# Side-chain substitutions in a nanobody directed at an acetyltransferase

A loop tryptophan, with its broad indole ring, is the most distinctive residue of the site examined here on L-methionine sulfoximine/L-methionine sulfone acetyltransferase. Nothing was tested at the bench: the structures and all effects on binding are a model's predictions.

Target sequence: MSYEIRDALHTDVPGILDIYNDAVLNTTAIWNETPVDLDNRQAWFEARAQQGYPILVAVDETGVLGYASFGDWRPFEGFRLTVEHSVYVRSDQRGKGLGPVLMAALVERARGCGKHVMVAAIERGNAASVRLHERLGFVVTGQMPQVGVKFGRWLDLTFMQLVLNPGAEPT

Starting nanobody (VHH) sequence: QLQLVESGGGLVQAGGSMRLSCAASGFRSFVPMGWHRQAPGKQRELVAKIAGGKTYYDDSVKGRFTISRDNTKNTVYLQMNSLKVEDTAVYYCAAYHESELVDAVYWGQGTQVTVSS

Backbone model:
């Protein structure tokens, strides 16, 4: 089965919505618990486009297999060179190497956007994500036990960081 | 510091018009913004949102209200026409931060709009 990695199009948003809502309902990758509608993800898509931030998709004839994106770490001017990212793989496509491929492409896109730092916020139990990020050069920079809640239980947060252009001066 | 400051509210007669403004400071450019309202005894509800140059409206205000944005002033506006008594509420400016882990909403203090019959 072959697939393409490319920038997302408006026509991909329904497939992205399905992956997003599965993560909301069934995983700890997103700590929101209420699924969203198409208008919500359309607004998110448009906001990323206006910010000049890519959304990458892996696609085949069945639709969107996974996606990766980044946004501002925090919406404050002092954090303008720091982004937070995530990668999502459709549930029937997990464990097939899509995550690493999407993330490697996303890291290069963040570098191309002139960003200095990428931050991953990973639920502590997701050892596969931690290892994926370690292989890409991210390092653990923080552990915050019990800061989140989902499914009636406390969630621990692991922060990992990649400095994209060490030694560069801020712009 | 991070601030959302609403202005332009007050008393207006039914059928009239009013324009609300919200000045954002400390936020990055192009942060999605919107307006919510809360009538007495009711939950806060979305009125209008602007993201990426696209606008979104609650059905109850579609055709009567227009959201717009001046990115050079980091200011969002709500033009409210053909006002009804049912539009009476505290109107809150919102800025949305959709992080990769959770979503967050930053709120202004609110401005009262009262529509008299």
């Amino acid at each position: 089965m072959s697939y393409e990695i490319r920038d997302a199009l408006h026509t991909d948003v329904p497939g992205i919505l399905d992956i997003y809502n599965d993560a909301v309902l069934n995983t700890t990758a997103i700590w929101n618990e209420t699924p969203v509608d198409l208008d919500n993800r359309q607004a998110w898509f448009e906001a990323r486009a206006q910010q000049g931030y890519p959304i990458l998709v892996a696609v085949d004839e069945t639709g969107v297999l996974g996606y990766a994106s980044f946004g501002d770490w925090r919406p404050f001017e002092g954090f303008r060179l720091t982004v937070e990212h995530s990668v999502y793989v459709r549930s029937d496509q997990r464990g097939k190497g899509l995550g690493p491929v999407l993330m490697a492409a996303l890291v290069e896109r963040a570098r191309g956007c002139g960003k200095h730092v990428m931050v991953a916020a990973i639920e502590r139990g997701n050892a596969a994500s931690v290892r994926l990020h370690e292989r890409l050069g991210f390092v653990v920079t923080g552990q915050m036990p019990q800061v989140g809640v989902k499914f009636g239980r406390w969630l621990d947060l692991t922060f990992m960081q990649l400095v994209l252009n060490p030694g560069a001066e801020p712009t | 510091q991070l601030q959302l400051v609403e202005s332009g509210g007050g008393l207006v007669q039914a059928g009239g018009s009013m324009r609300l403004s919200c000045a954002a400071s400390g936020f990055r450019s192009f942060v999605p913004m919107g307006w919510h309202r809360q009538a007495p005894g009711k939950q806060r509800e979305l009125v209008a949102k602007i993201a990426g140059g696209k606008t979104y409206y609650d059905d109850s205000v579609k055709g009567r209200f227009t959201i717009s944005r001046d990115n050079t002033k980091n200011t969002v506006y709500l033009q409210m026409n053909s006002l009804k008594v049912e539009d009476t509420a505290v109107y809150y400016c919102a800025a949305y931060h959709e992080s990769e882990l959770v979503d967050a909403v930053y709120w202004g203090q609110g401005t009262q709009v009262t529509v008299s019959s």

Residues are numbered sequentially along each chain, without an antibody numbering scheme. In the starting complex, the binder's CDR3 lay against that tryptophan, target W31, and reached the strand bearing target E84 and S86. CDR1 and CDR3 shared the target loop from W73 to E77, while CDR2 faced the target helix carrying D39, A43 and E46. Each variant was compared with the parent sequence, meaning the best design up to that point.

## H97→Y

Binder H97, in CDR3, hydrogen-bonded to the backbone of target W73 and rested against R74 and P75. With tyrosine in its place, predicted binding was far weaker. No reliable pose emerged, but the larger ring probably could not reproduce that hydrogen bond in the same space.

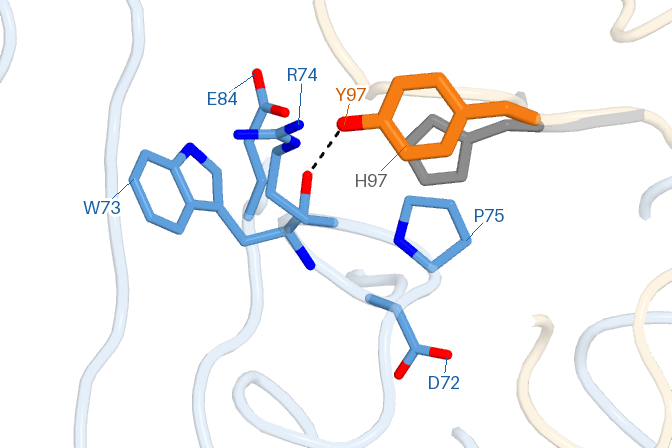
Binder H97→Y, with the old side chain in gray, the new one in orange, and target D72, W73, R74, P75 and E84 in blue. These views use one predicted model apiece and draw its polar contacts as dashes; some don't hold up in repeat predictions, and the text doesn't count them.

## G52→R

Arginine replaced the CDR2 glycine that grazed target E46, A47 and Q50. The variant underperformed badly in silico and could not be placed with confidence. A long side chain may have had no room so close to the helix.

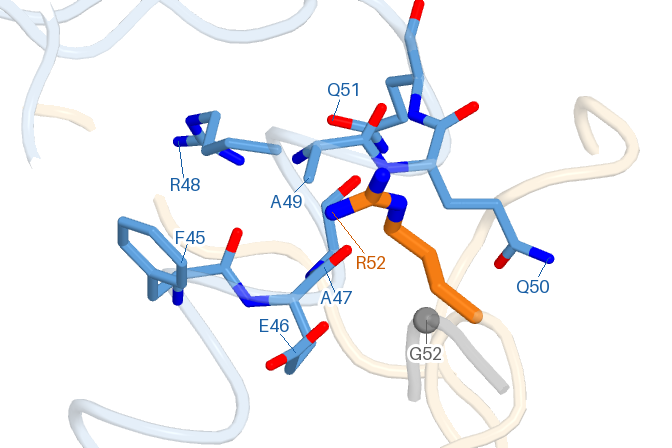
Binder G52→R, overlaid on the parent's pose beside target E46, A47 and Q50.

## G26→P

Binder G26, in CDR1, made only marginal contact with target P75, F76 and E77. On substitution with proline, the modelled interface deteriorated sharply, leaving no trustworthy pose. Proline restricts the backbone and lacks an amide hydrogen, and either property could have disturbed this loop.

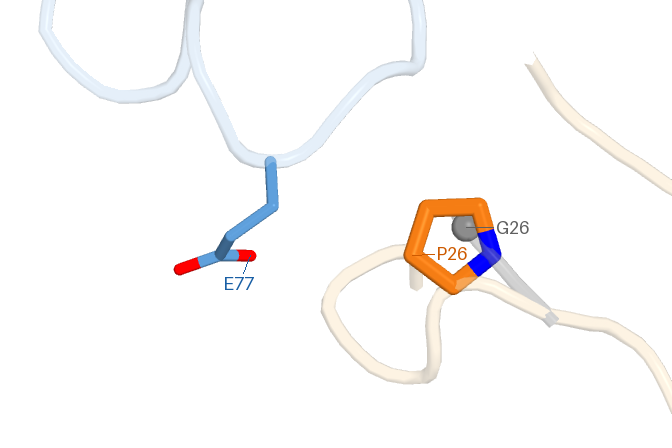
Binder G26→P, overlaid on the parent's pose beside target E77.

## K54→R

The CDR2 lysine lying against target E46 was exchanged for arginine. Predicted binding was essentially unchanged, and the parent sequence was kept. The arginine formed a salt bridge with target E46 and touched Q42 and A43, while contacts elsewhere were both gained and lost, perhaps cancelling any benefit.

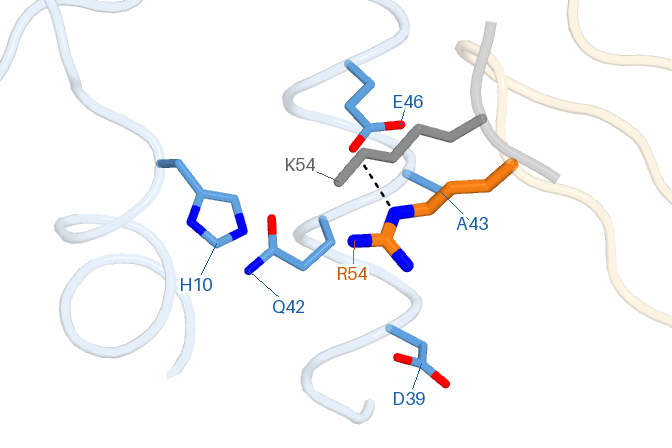
Binder K54→R with target D39, Q42, A43 and E46.

## K54→H

Histidine then replaced the same lysine beside target E46. This variant outperformed the parent sequence in silico and was carried forward. Binder H54 hydrogen-bonded to target D39 and lay along Q42, A43 and E46, although binder Y56 lost its packing on the helix. The compact polar ring may have fitted this surface better than a long, flexible cation.

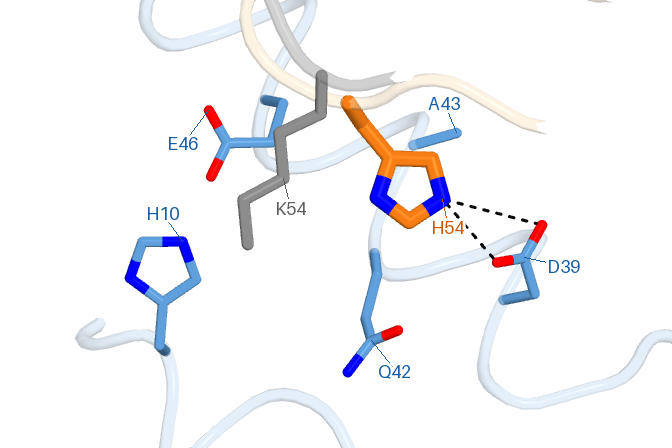
Binder K54→H with target D39, Q42, A43 and E46.

## H97→V

Valine took the place of binder H97, the hydrogen-bond partner of the target W73 backbone. Predicted binding became much weaker, and the pose was uncertain. Valine's branched hydrocarbon side chain cannot form that bond, which plausibly contributed.

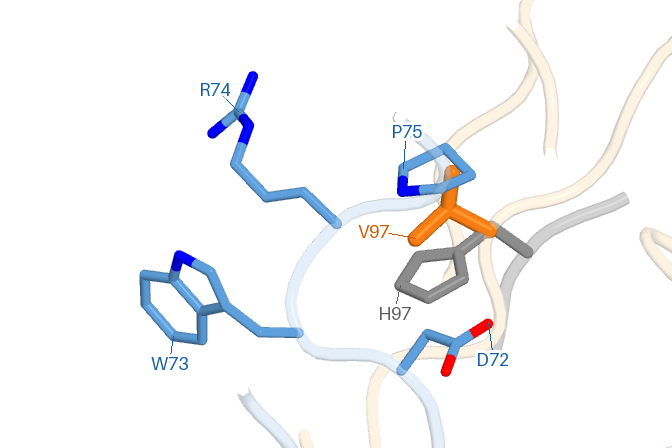
Binder H97→V with target D72, W73, R74 and P75.

## V102→G

Binder V102, in CDR3, leaned on target W31 and N32 before it was reduced to glycine. The modelled interface improved greatly, and the variant became the parent sequence. The glycine itself scarcely reached target N32, but its neighbours rearranged. The backbone hydrogen bond to target W31 passed from binder L101 to E100, and binder S99 gained a hydrogen bond to target E84. Glycine's flexibility probably allowed CDR3 to settle more favorably.

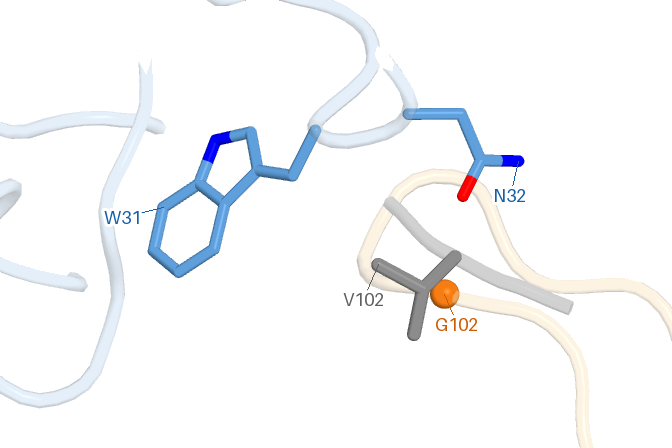
Binder V102→G with target W31 and N32.

## Y56→K

Binder Y56, in CDR2, by now only brushed target D39. Lysine at this position gave stronger predicted binding and was retained. It formed a salt bridge with target D39 while other contacts stayed the same, suggesting that charge pairing accounted for the gain.

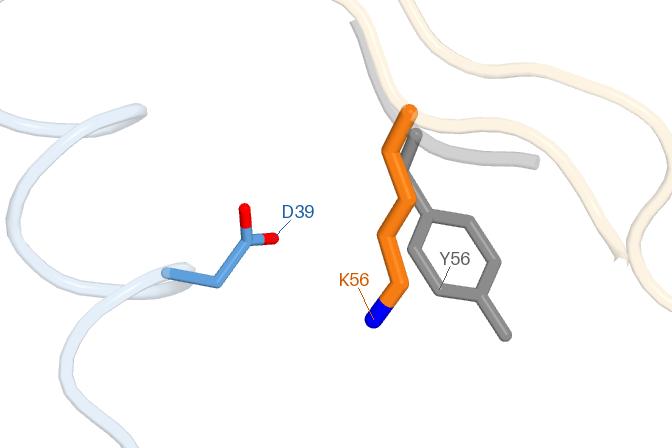
Binder Y56→K with target D39.

## S99→P

Proline was substituted for the CDR3 serine that hydrogen-bonded to target E84. The variant underperformed in silico and was set aside. Proline hardly contacted target E84, and the backbone bond between binder E100 and target W31 disappeared. Both lost bonds had arrived with V102→G, which supported the inference that they mattered.

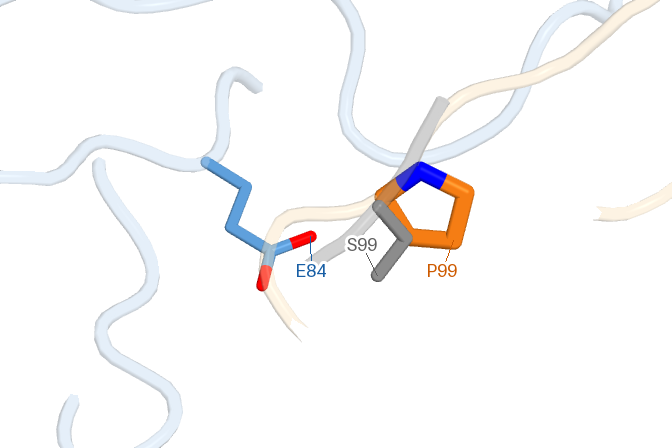
Binder S99→P with target E84.

## Y106→F

Binder Y106, in CDR3, sat against target P75 and F76. Changing it to phenylalanine left predicted binding about level, so tyrosine stayed. The same contacts persisted, implying that the ring mattered more than its hydroxyl.

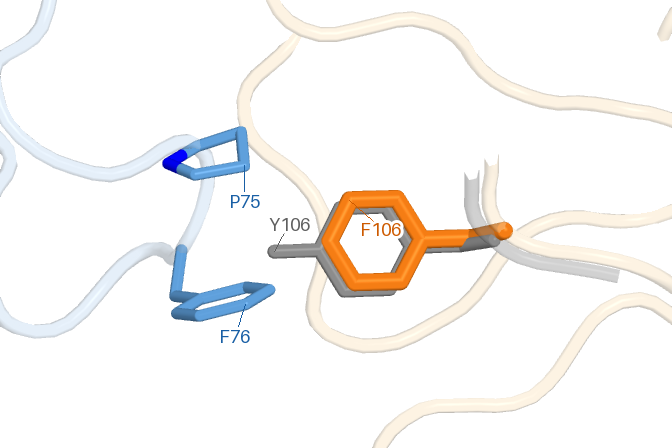
Binder Y106→F with target P75 and F76.

## R28→V

Binder R28, in CDR1, formed a salt bridge with target D72, a hydrogen bond with Y53 and a backbone bond with P75, and also lay against F76, E77 and R80. With valine there, the modelled interface deteriorated severely. No dependable pose was obtained, but a short nonpolar side chain presumably lacked both the reach and the charge for this network.

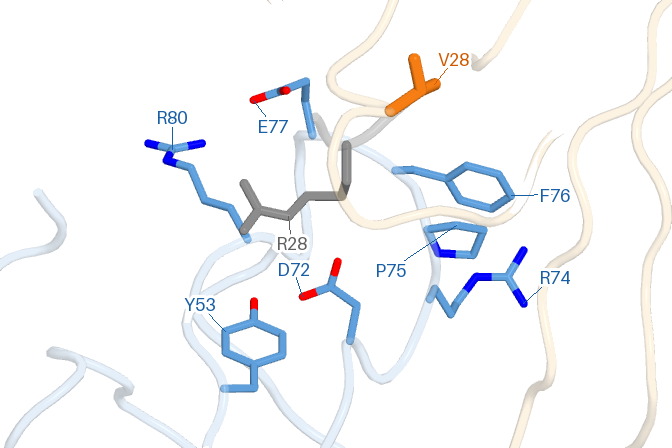
Binder R28→V, overlaid on the parent's pose among target Y53, D72, P75, F76, E77 and R80.

## H97→E

Glutamate was introduced where binder H97 met target W73, R74 and P75. The variant fell far below the parent sequence in silico, with no credible pose. A carboxylate cannot donate a hydrogen bond to a backbone carbonyl, and it may also have been repelled by nearby target D72.

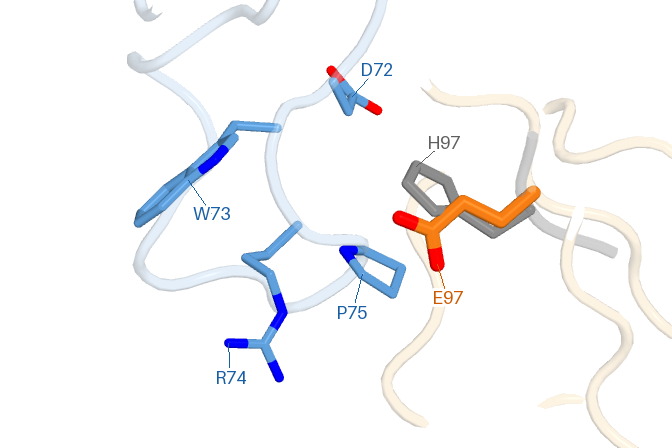
Binder H97→E with target D72, W73, R74 and P75.

## F30→Y

The CDR1 phenylalanine resting on target Q50 and Q51 became tyrosine. The modelled interface held steady, and the substitution was not adopted. Tyrosine covered the same two glutamines, and its hydroxyl apparently added little.

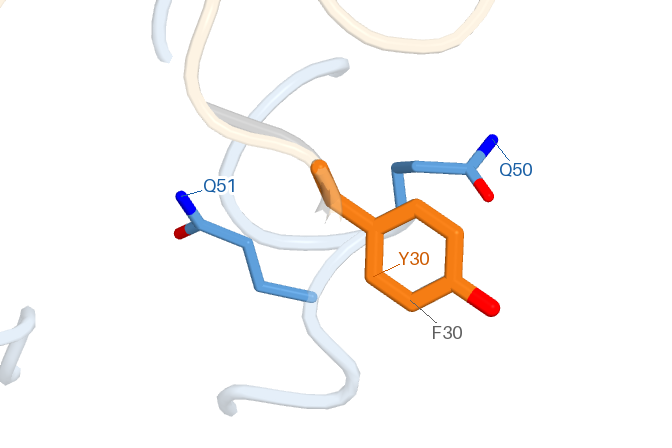
Binder F30→Y with target Q50 and Q51.

## H54→I

Isoleucine replaced binder H54, which hydrogen-bonded to target D39 and touched Q42, A43 and E46. Predicted binding was weaker. Isoleucine preserved that packing but not the hydrogen bond, and binder A51 lost contact with target A43. Nonpolar bulk alone seemed insufficient on this polar helix face.

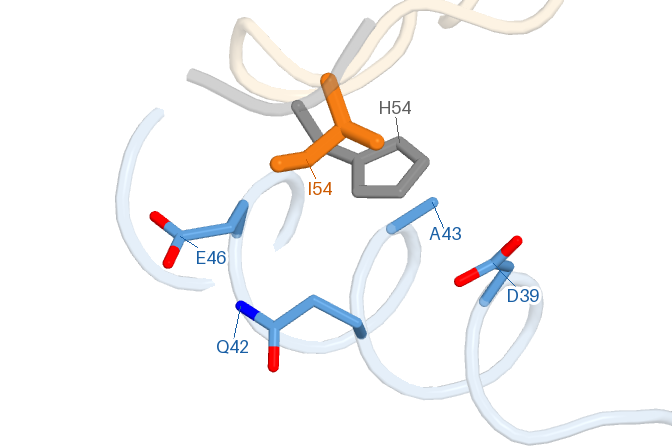
Binder H54→I with target D39, Q42, A43 and E46.

## H97→M

Binder H97, held against target W73, R74 and P75, was changed to methionine. The modelled interface deteriorated greatly, and the pose was unresolved. Even a flexible side chain of similar size appeared unable to stand in for the polar ring.

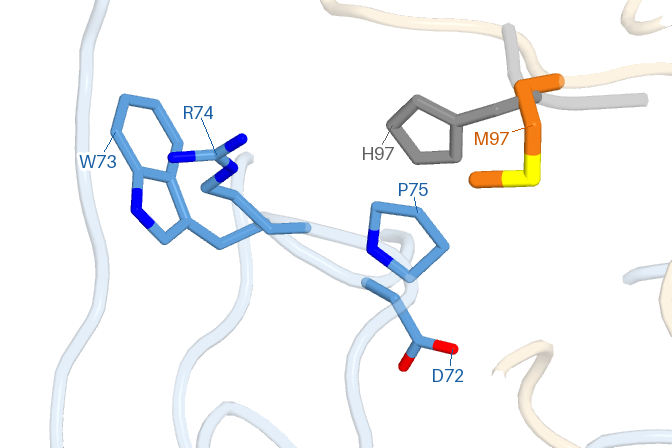
Binder H97→M with target D72, W73, R74 and P75.

## H54→K

Binder H54, bonded to target D39, was returned to lysine, now in the presence of binder K56 and G102. The variant underperformed in silico, so histidine remained. The lysine nevertheless made a salt bridge with target D39 and a hydrogen bond with Q42, so the contacts did not readily explain the loss. Competition with binder K56 for the same carboxylate was one possibility.

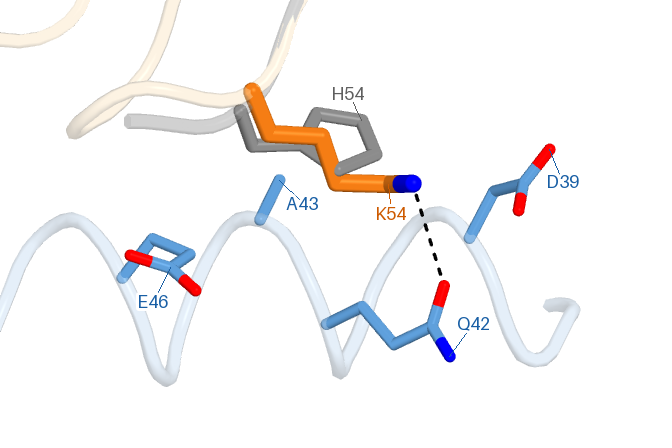
Binder H54→K with target D39, Q42, A43 and E46.

## H97→G

Glycine removed the side chain through which binder H97 engaged target W73, R74 and P75. Predicted binding was far weaker. The glycine kept only a faint contact with target P75, and binder E100 lost its backbone bond to target W31. The histidine may therefore have helped position the rest of CDR3 as well.

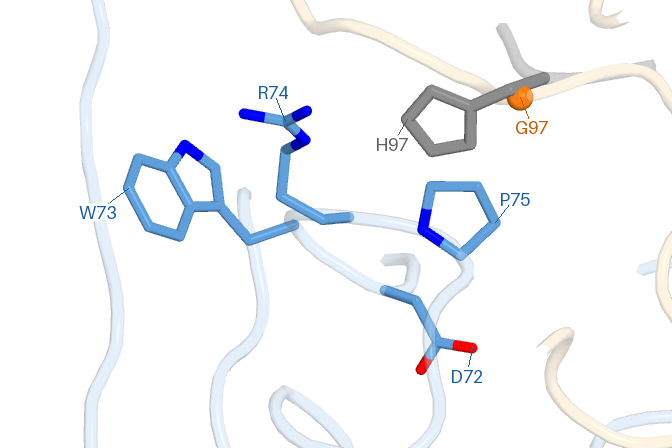
Binder H97→G with target D72, W73, R74 and P75.

## K54→H/Y56→K/V102→G

The best design combined these three substitutions. It far outperformed the starting nanobody in silico, and its interface was predicted with confidence.

Final sequence: QLQLVESGGGLVQAGGSMRLSCAASGFRSFVPMGWHRQAPGKQRELVAKIAGGHTKYDDSVKGRFTISRDNTKNTVYLQMNSLKVEDTAVYYCAAYHESELGDAVYWGQGTQVTVSS

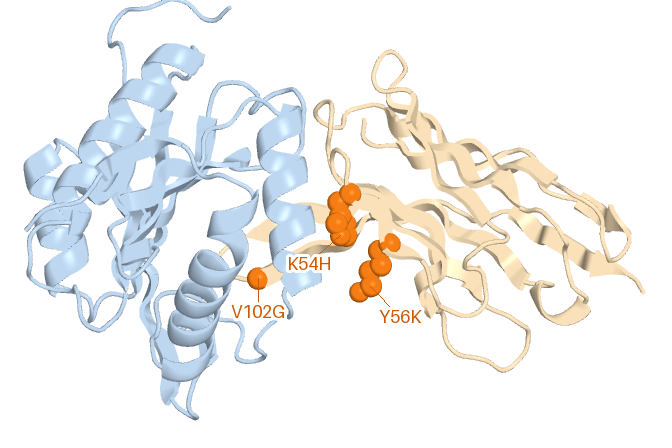
The whole final complex, with the target in pale blue, the binder in pale orange and the side chains that differ from the start as orange spheres.

## What the predictions favor

At the target's W73 to E77 loop, the predictions favored histidine at binder position 97 and arginine at 28. The histidine bonded to the target backbone, and tyrosine, valine, glutamate, methionine and glycine all fell far short of it. The arginine reached target D72 and Y53, although only valine was tried in its place. At binder positions 106, on the same loop, and 30, on the helix, phenylalanine and tyrosine served about equally.

Along the target helix, the preferred binder residues were histidine at 54 and lysine at 56, both engaging target D39. A salt bridge was no guarantee of stronger predicted binding, since arginine and lysine each formed one from position 54 without benefit. Near target W31 and E84, the predictions favored glycine at binder position 102 and a hydrogen-bonding serine at 99. Binder E98, E100 and L101 supplied a salt bridge, hydrogen bonds and nonpolar packing, respectively, but were never varied.

The substitutions to avoid, on this computed evidence, were proline at binder positions 26 and 99, a bulky residue such as arginine at 52, and nonpolar replacements for the polar side chains at 28, 54 and 97.